The target was a RelE/ParE family toxin of a type II toxin-antitoxin system from Rhodospirillaceae.

Target sequence: MRILAVPAFARCLKSLDFSAADVRAAIEDMNNGLVHANLGSGLFKQRVARPGTGKRGGHRIVLAFRAHDRAILLYGFPKAKRATLSKDETAALKKLAAKLLAYDASQIARALQSGALVKLVEHDEFADNDPDQTEGPIKPDPGDGP

Starting minibinder: QYSELLDVVLSAFLENEEAIRKIFKKYVKSDESDEIVSKKARKELAKYISDPDIIDIIEILVMAMRRRRRREEEEEEEQ

Modelled complex:
């Protein structure tokens, strides 16, 4: 299963104080049928647990999702923002989700090459998780310690 | 919020971001009717965007922000 994001989500991840591992856990729940909000057209809003907050619903993600196929992360926000998506905002995001879910393999490959989509990587955990491929900015890690 | 959703759409597109943001702001605050704004905004967006699905998405966000602004103005006048 592919877990991808638009570049704007990668920026949200840094600012929202949760990790790619937290997002992967939420997506694994969705693959097991634990869906929080199905907005239609493959668009979902899902809770992401955040350790240390005392309550489990620390943040929300909005994503295009097809079980066992792909997740494309679009947007994230904290629970405190209480971003109730308007009917119009939901309609716009649904059209985007439908478009991204309709991508074939060559469209995904071009999007990854251009940087329009990125693989979800954890900054500290999976810097080189693609075993034999270069991706995005090519930065071989020549055995440097931190 | 609508600025953040525009960021989502534009990051997936990666082209002409500054020009598209300028068009977006222009038509969000236009005093013309929604029908005129729709026609004009789509024409201007088409100069930078070949994919009609992306044009549709951005127009929806323009109209969403225009509708929100009108609602906020009406609430202020009822006071």
């Amino acid at each position: 299963m592919r877990i991808l994001a638009v570049p704007a989500f990668a920026r949200c991840l840094k600012s929202l104080d949760f990790s790619a591992a937290d997002v992967r856990a939420a997506i694994e729940d969705m693959n097991n049928g634990l869906v929080h909000a199905n907005l239609g057209s493959g668009l979902f809003k899902q809770r992401v647990a955040r350790p240390g907050t005392g309550k489990r619903g620390g943040h929300r993600i909005v994503l295009a999702f097809r079980a066992h196929d792909r997740a494309i992360l679009l947007y994230g926000f904290p629970k405190a923002k209480r971003a109730t998506l308007s009917k119009d905002e939901t309609a716009a995001l649904k059209k985007l989700a439908a478009k991204l879910l309709a991508y074939d393999a060559s469209q995904i490959a071009r999007a990854l090459q251009s940087g329009a989509l990125v693989k979800l990587v954890e900054h500290d955990e999976f810097a080189d998780n693609d075993p034999d491929q270069t991706e995005g900015p090519i930065k071989p890690d020549p055995g440097d310690g931190p | 919020q609508y600025s953040e959703l525009l960021d989502v759409v534009l990051s997936a597109f990666l082209e002409n971001e500054e020009a598209i943001r300028k068009i977006f702001k222009k038509y969000v605050k236009s005093d013309e009717s929604d029908e005129i704004v729709s026609k004009k905004a789509r024409k201007e967006l088409a100069k930078y965007i070949s994919d009609p699905d992306i044009i549709d998405i951005i127009e929806i966000l323009v109209m969403a922000m225009r509708r929100r602004r009108r609602r906020e103005e009406e609430e202020e006048e009822e006071q």

Nothing was measured at the bench: all structures and effects on binding were computed predictions.

Trial 1 combined Y2R, E4S, D53E and M63H, which together were expected to help binding. Binder Tyr2 had rested against target Glu89, whereas Arg2 lay against the like-charged target Lys81. Binder Ser4 gave up the hydrogen bond and packing that Glu4 had made with target Tyr75. In the binder's helix 4, Glu53 kept the salt bridge to target Lys99, and position 63 made no lasting contact before or after. These contacts did not explain the gain. All four mutations were kept in the template, the running best on which each new trial was built and against which it was judged.

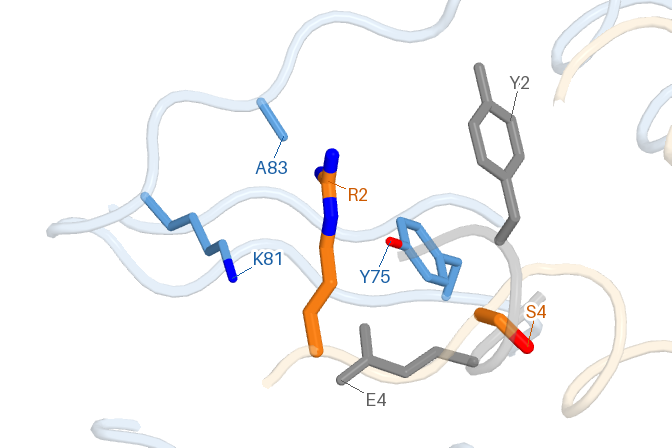
Y2R and E4S, with the old binder laid onto the new pose, old side chains in gray, new ones in orange, and target Tyr75, Lys81 and Ala83 in blue. Each close-up shows one of several predicted models, with close polar atoms joined by dashes; the text follows the consensus of the predictions, so the two can differ.

Trial 2, V8I with D51E, was expected to hurt. In the binder's helix 1, Ile8 kept valine's contact with target Leu74 and also reached target Tyr75, while binder Glu51 preserved a loop salt bridge to target Lys99. However, binder Leu5 lost its own contact with that tyrosine, and binder Ser11 lost a hydrogen bond to the backbone of target Ala8. Extra bulk may have displaced helix 1, though neither mutation was tested alone.

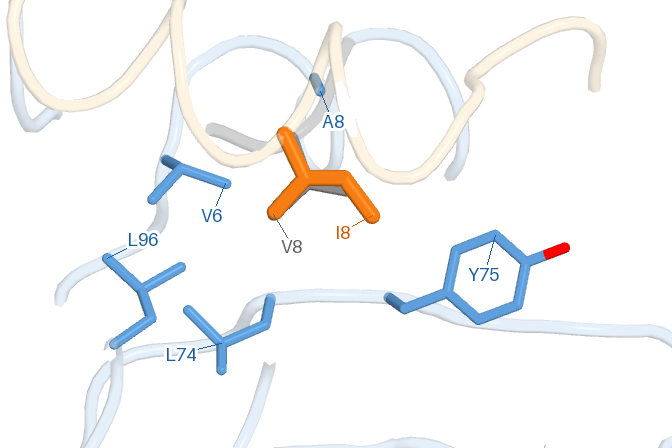
V8I beside target Val6, Leu74 and Tyr75.

In trial 3, S11A alone was expected to hurt badly. Binder Ser11 had nestled against target Pro7 and Ala8 and hydrogen-bonded to the latter's backbone, but alanine retained only the proline contact. Since the two side chains differ by just a hydroxyl, that group probably helped anchor helix 1.

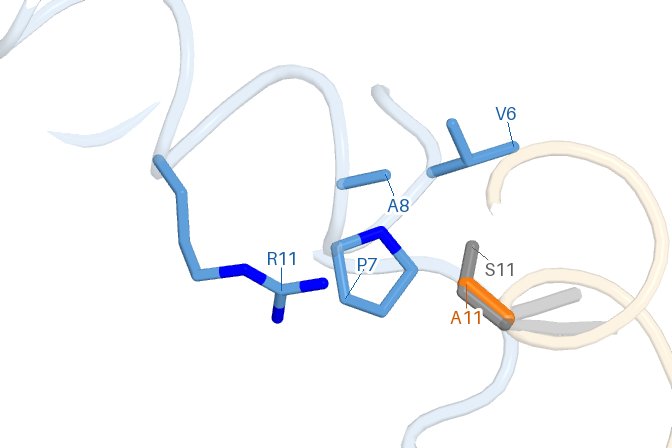
S11A near target Pro7 and Ala8.

Trial 4 introduced Q1L, a mutation expected to hurt. At the binder's N-terminus, Gln1 had no consistent partner, while leucine settled against target Tyr75 and Leu85. Meanwhile, binder Ser11 and Ala12 lost their packing against target Ala8 and Val6, respectively. The new hydrophobic contact seemed to come at the expense of the fit along helix 1.

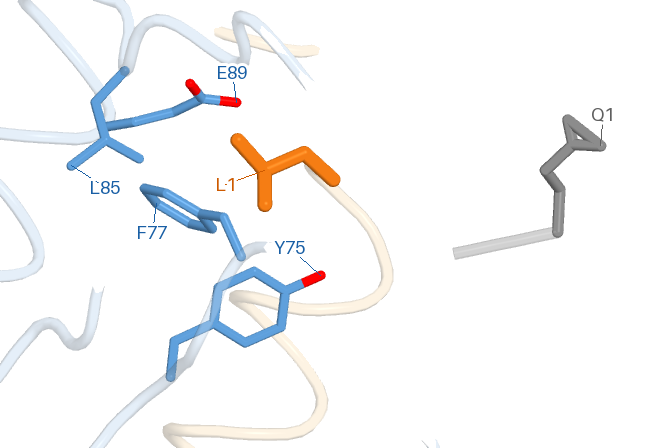
Q1L near target Tyr75 and Leu85, with the old binder laid onto the new pose.

V8A and H63I, paired in trial 5, were expected to make little difference. Binder Val8 had leaned on target Leu74, whereas alanine only grazed target Val6, Ala8 and Leu74. Binder position 63 still had no regular partner. The valine's packing therefore looked dispensable, but the template stayed as it was.

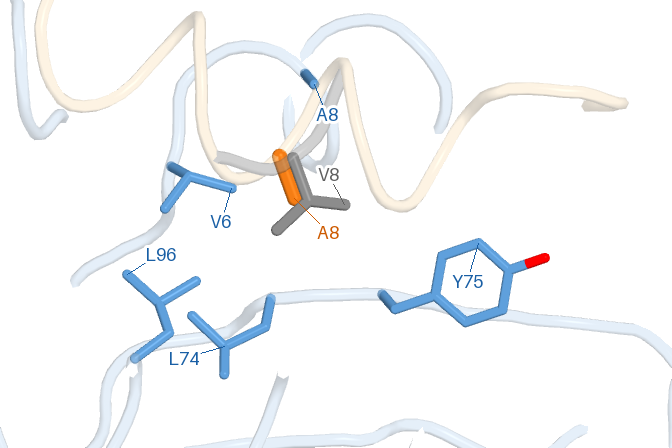
V8A among target Val6, Ala8 and Leu74.

Trial 6 made S11G and E53F, and the pair was expected to hurt severely. The binder could not be placed reliably, so its new contacts were unknown. Glycine removed the hydroxyl facing target Ala8 and tends to loosen helices, while phenylalanine could not form a salt bridge with target Lys99. Either mutation might have been responsible.

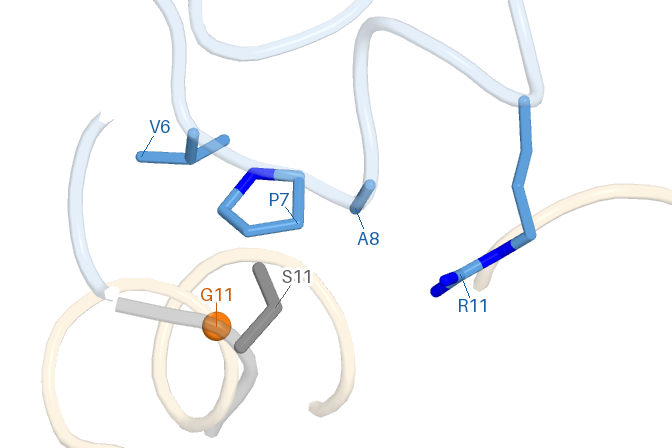
S11G with target Pro7 and Ala8.

The lone mutation of trial 7, V8L, was expected to hurt. Binder Leu8 touched target Val6 as well as Leu74, but binder Ser11 lost both its hydrogen bond and its packing with target Ala8. As with isoleucine, a larger side chain here apparently pushed the serine off its partner.

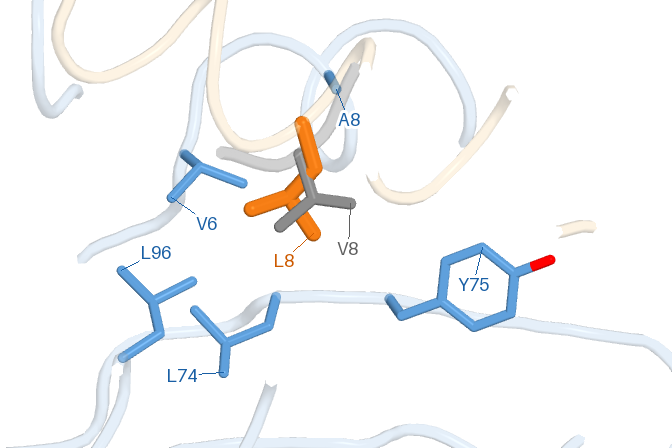
V8L beside target Val6, Ala8 and Leu74.

Trial 8 tested A12K, which was expected to hurt greatly. Binder Ala12 had sat against target Val6. Lysine met target Ala116 instead, and binder Ser11 stopped packing against target Ala8. A long, charged side chain was probably a poor match for this close, nonpolar spot.

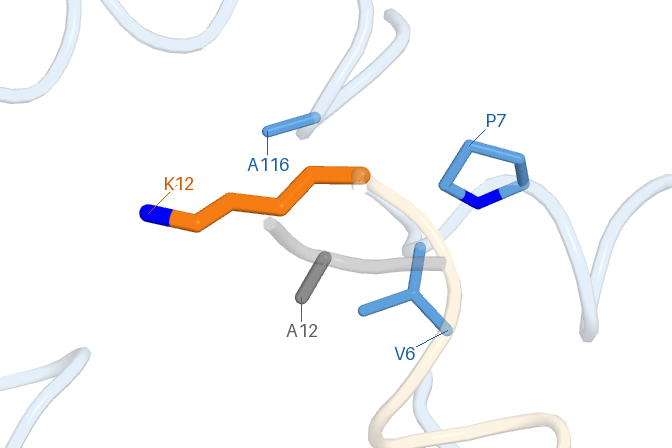
A12K near target Val6, Pro7 and Ala116.

Trial 9 brought together V8A, A12N, E53S and I60V, a set expected to hurt substantially. No trustworthy pose emerged. In the template, binder Ala12 had touched target Val6, binder Glu53 had paired with target Lys99, and binder Ile60 had lain across target Asp88, Ala92 and Lys95. Since V8A had been tolerated earlier, these three positions were the likelier sources of trouble.

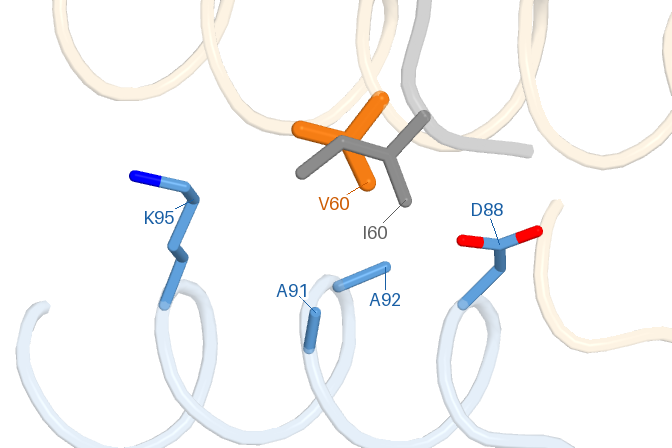
I60V with target Asp88, Ala92 and Lys95.

In trial 10, N16D was expected to help. This binder loop position made no persistent contact with the target as either asparagine or aspartate, so the contacts offered no explanation. An effect of the added negative charge, or of loop shape, was possible but unproven. N16D joined the template.

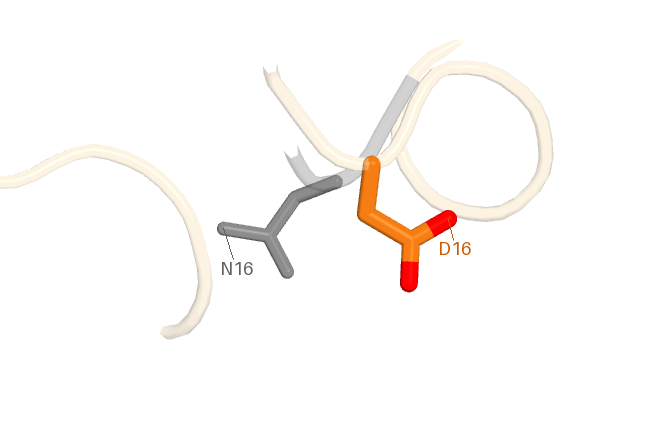
N16D, with no target residue close enough to be drawn.

L61Y, in trial 11, was expected to hurt sharply. Binder Leu61 in helix 4 had pressed against target Ala92, and tyrosine made no stable contact in its place. The large ring with its polar tip probably could not fit where the two helices met.

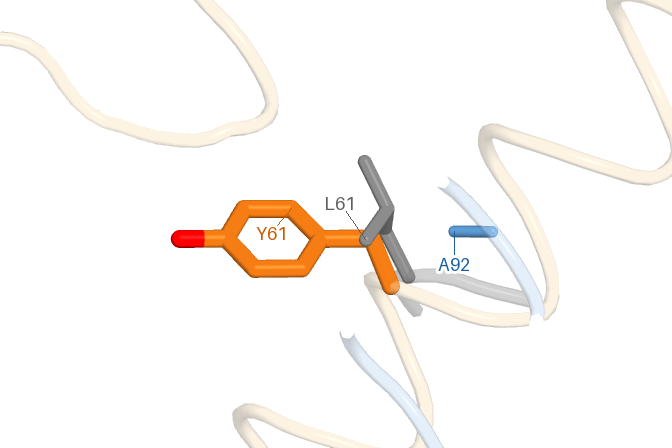
L61Y with target Ala92.

Trial 12 tried L61M, and this was expected to hurt, though less than tyrosine. Binder Met61 kept the contact with target Ala92, so no lost partner accounted for the result. Branched leucine may simply have fitted better than the more flexible methionine.

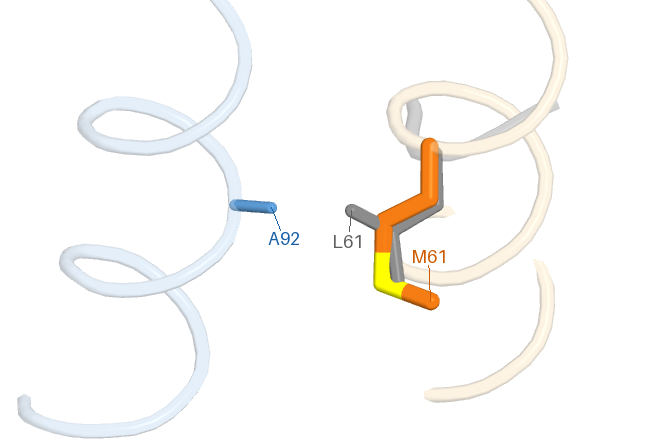
L61M beside target Ala92.

Q1E, L14E, I57Y and R67F made up trial 13 and were expected to hurt heavily. The binder's position became uncertain. In the template, binder Gln1 and Leu14 had little or no contact, but binder Ile57 had fitted against target Ala92, Lys95 and Leu96, and binder Arg67 had formed a salt bridge with target Asp88. Crowding the first site or removing the charge at the second could each have contributed.

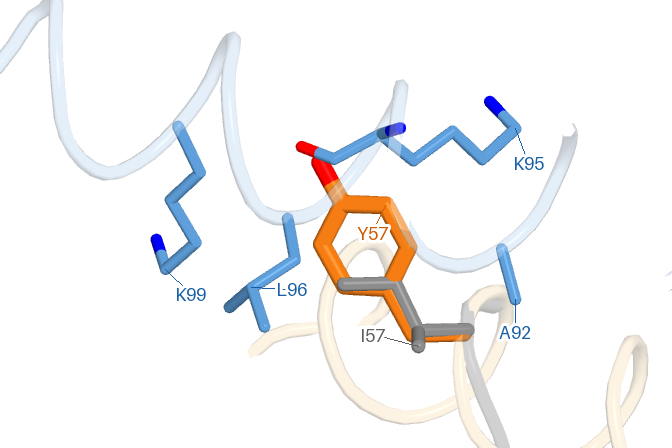
I57Y near target Ala92, Lys95 and Leu96, with the variant laid onto the earlier design's pose.

Trial 14 consisted of A12L and was expected to hurt. Binder Leu12 held on to target Val6 and reached target Leu96, but the neighboring binder Phe13 lost its packing against target Leu96 and Lys99. Leucine appeared to compete with its neighbor for space. A nonpolar side chain fared better here than lysine, yet neither matched the small alanine.

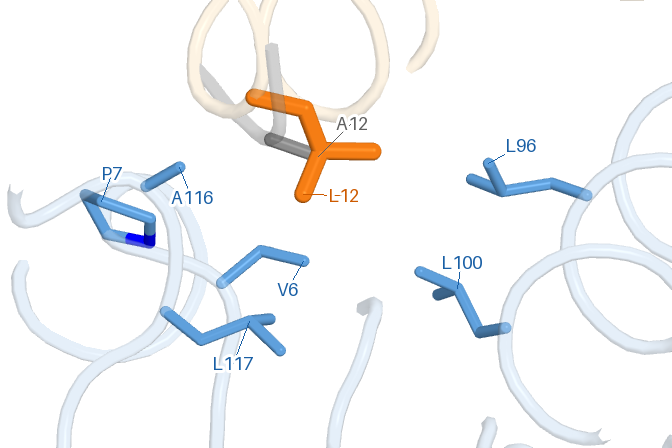
A12L among target Val6, Leu96 and Leu100.

In trial 15, the combination of V8S and I60V was expected to hurt. Binder Ser8 exchanged valine's packing against target Leu74 for a hydrogen bond to that residue's backbone. Binder Val60 retained target Asp88, Ala92 and Lys95 and added target Ala91. The cost of stripping water from a hydroxyl, or looser packing by the shorter valine, might have outweighed these new contacts.

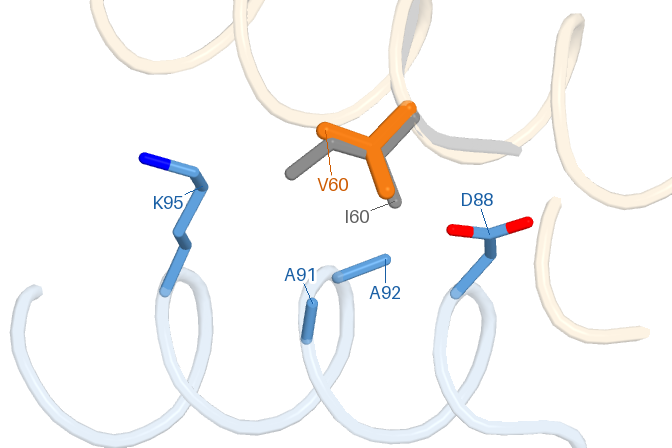
I60V near target Asp88, Ala91, Ala92 and Lys95, with the old binder laid onto the new pose.

Trial 16 paired D7W with S11Q, which were expected to hurt a great deal. Binder Asp7 had only brushed target Ala8, while binder Ser11 had hydrogen-bonded to it, and neither replacement found a steady partner. The pose shifted: binder Val8 left target Leu74, binder Ala12 moved from target Val6 to Ala116, and binder Leu6 and Phe13 picked up target Leu93 and Val6, respectively. The larger side chains presumably kept helix 1 from seating as before.

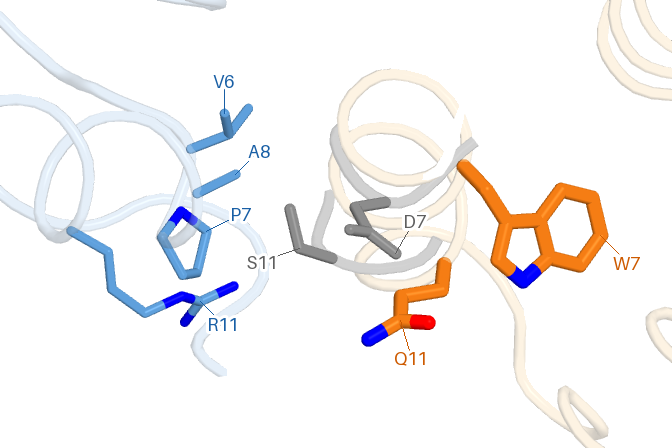
S11Q and D7W with target Val6, Pro7, Ala8 and Arg11.

V9I, S11V, R67G and R68Q were made together in trial 17 and were expected to hurt severely. Binder Val11 touched target Pro7 but lacked the hydroxyl that had bonded to target Ala8, and binder Gly67 lost the salt bridge to target Asp88. Binder Ile9 gained only a glancing contact with target Leu96, and binder position 68 had no firm partner either way. The result fitted a need for serine at position 11 without isolating it.

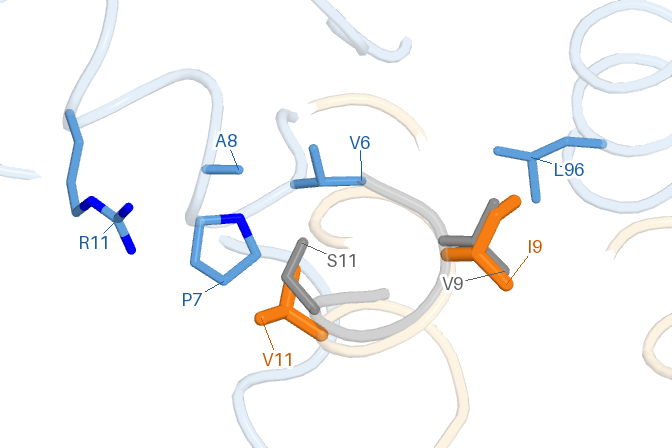
S11V and V9I with target Pro7, Ala8 and Leu96.

Trial 18 joined V8A to L14Q, and the two were expected to help. Alanine again only skimmed target Val6, Ala8 and Leu74. In the binder loop after helix 1, Leu14 had lacked a lasting contact, whereas Gln14 hydrogen-bonded to both the backbone and side chain of target Ser114 and packed against it and target Ala116. An amide can both donate and accept hydrogen bonds, which made glutamine a plausible source of the gain, though it was never tested alone. Both mutations were kept.

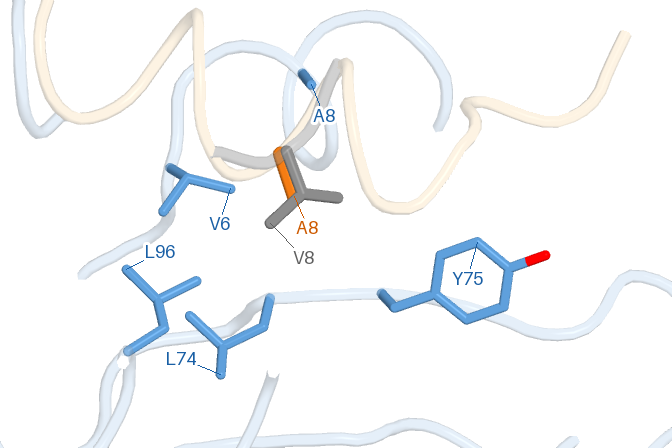
V8A with target Val6, Ala8 and Leu74.

This last template was the best design overall. It carried Y2R, E4S, V8A, L14Q, N16D, D53E and M63H, which together were expected to help greatly relative to the start, and its interface was predicted with confidence.

Final sequence: QRSSLLDAVLSAFQEDEEAIRKIFKKYVKSDESDEIVSKKARKELAKYISDPEIIDIIEILVHAMRRRRRREEEEEEEQ

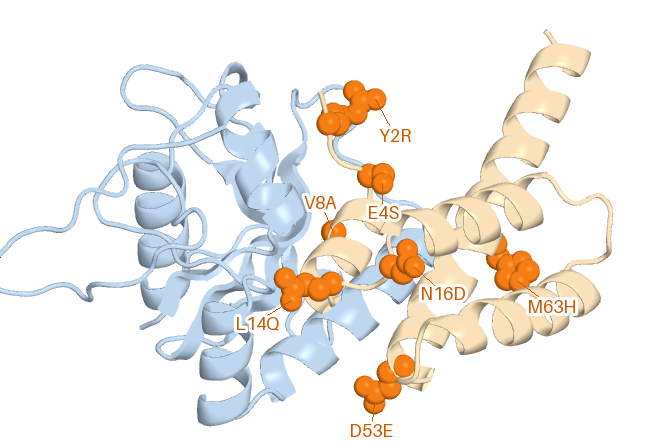
The whole final complex, with the target in pale blue, the binder in pale orange, and side chains that differ from the start as orange spheres.

The predictions favored a binder that held helix 1 close to the target with small side chains. The clearest preference was for binder Ser11, hydrogen-bonded to the backbone of target Ala8, since every variant lacking it fared far worse. Alanine suited binder position 12 against target Val6, and alanine or valine suited binder position 8. Larger hydrophobic residues flanked them, with binder Leu5 against target Tyr75, Glu89 and Leu93, and binder Phe13 against target Leu96, Lys99 and Leu100. The best design also offered target Ser114 a hydrogen-bonding glutamine at binder position 14 and carried aspartate at 16.

Along helix 4, the favored design laid aliphatic binder Ile57, Ile60 and Leu61 around target Ala92, although only position 61 was probed alone. Complementary charges bordered this patch: binder Asp51 and Glu53 paired with target Lys99, and binder Arg67 and Arg68 with target Asp88 and Glu89, respectively. The predictions argued against replacing binder Ser11 or Leu61, adding bulk at binder positions 8 and 12, and gaining hydrophobic contacts at the cost of those that seated helix 1.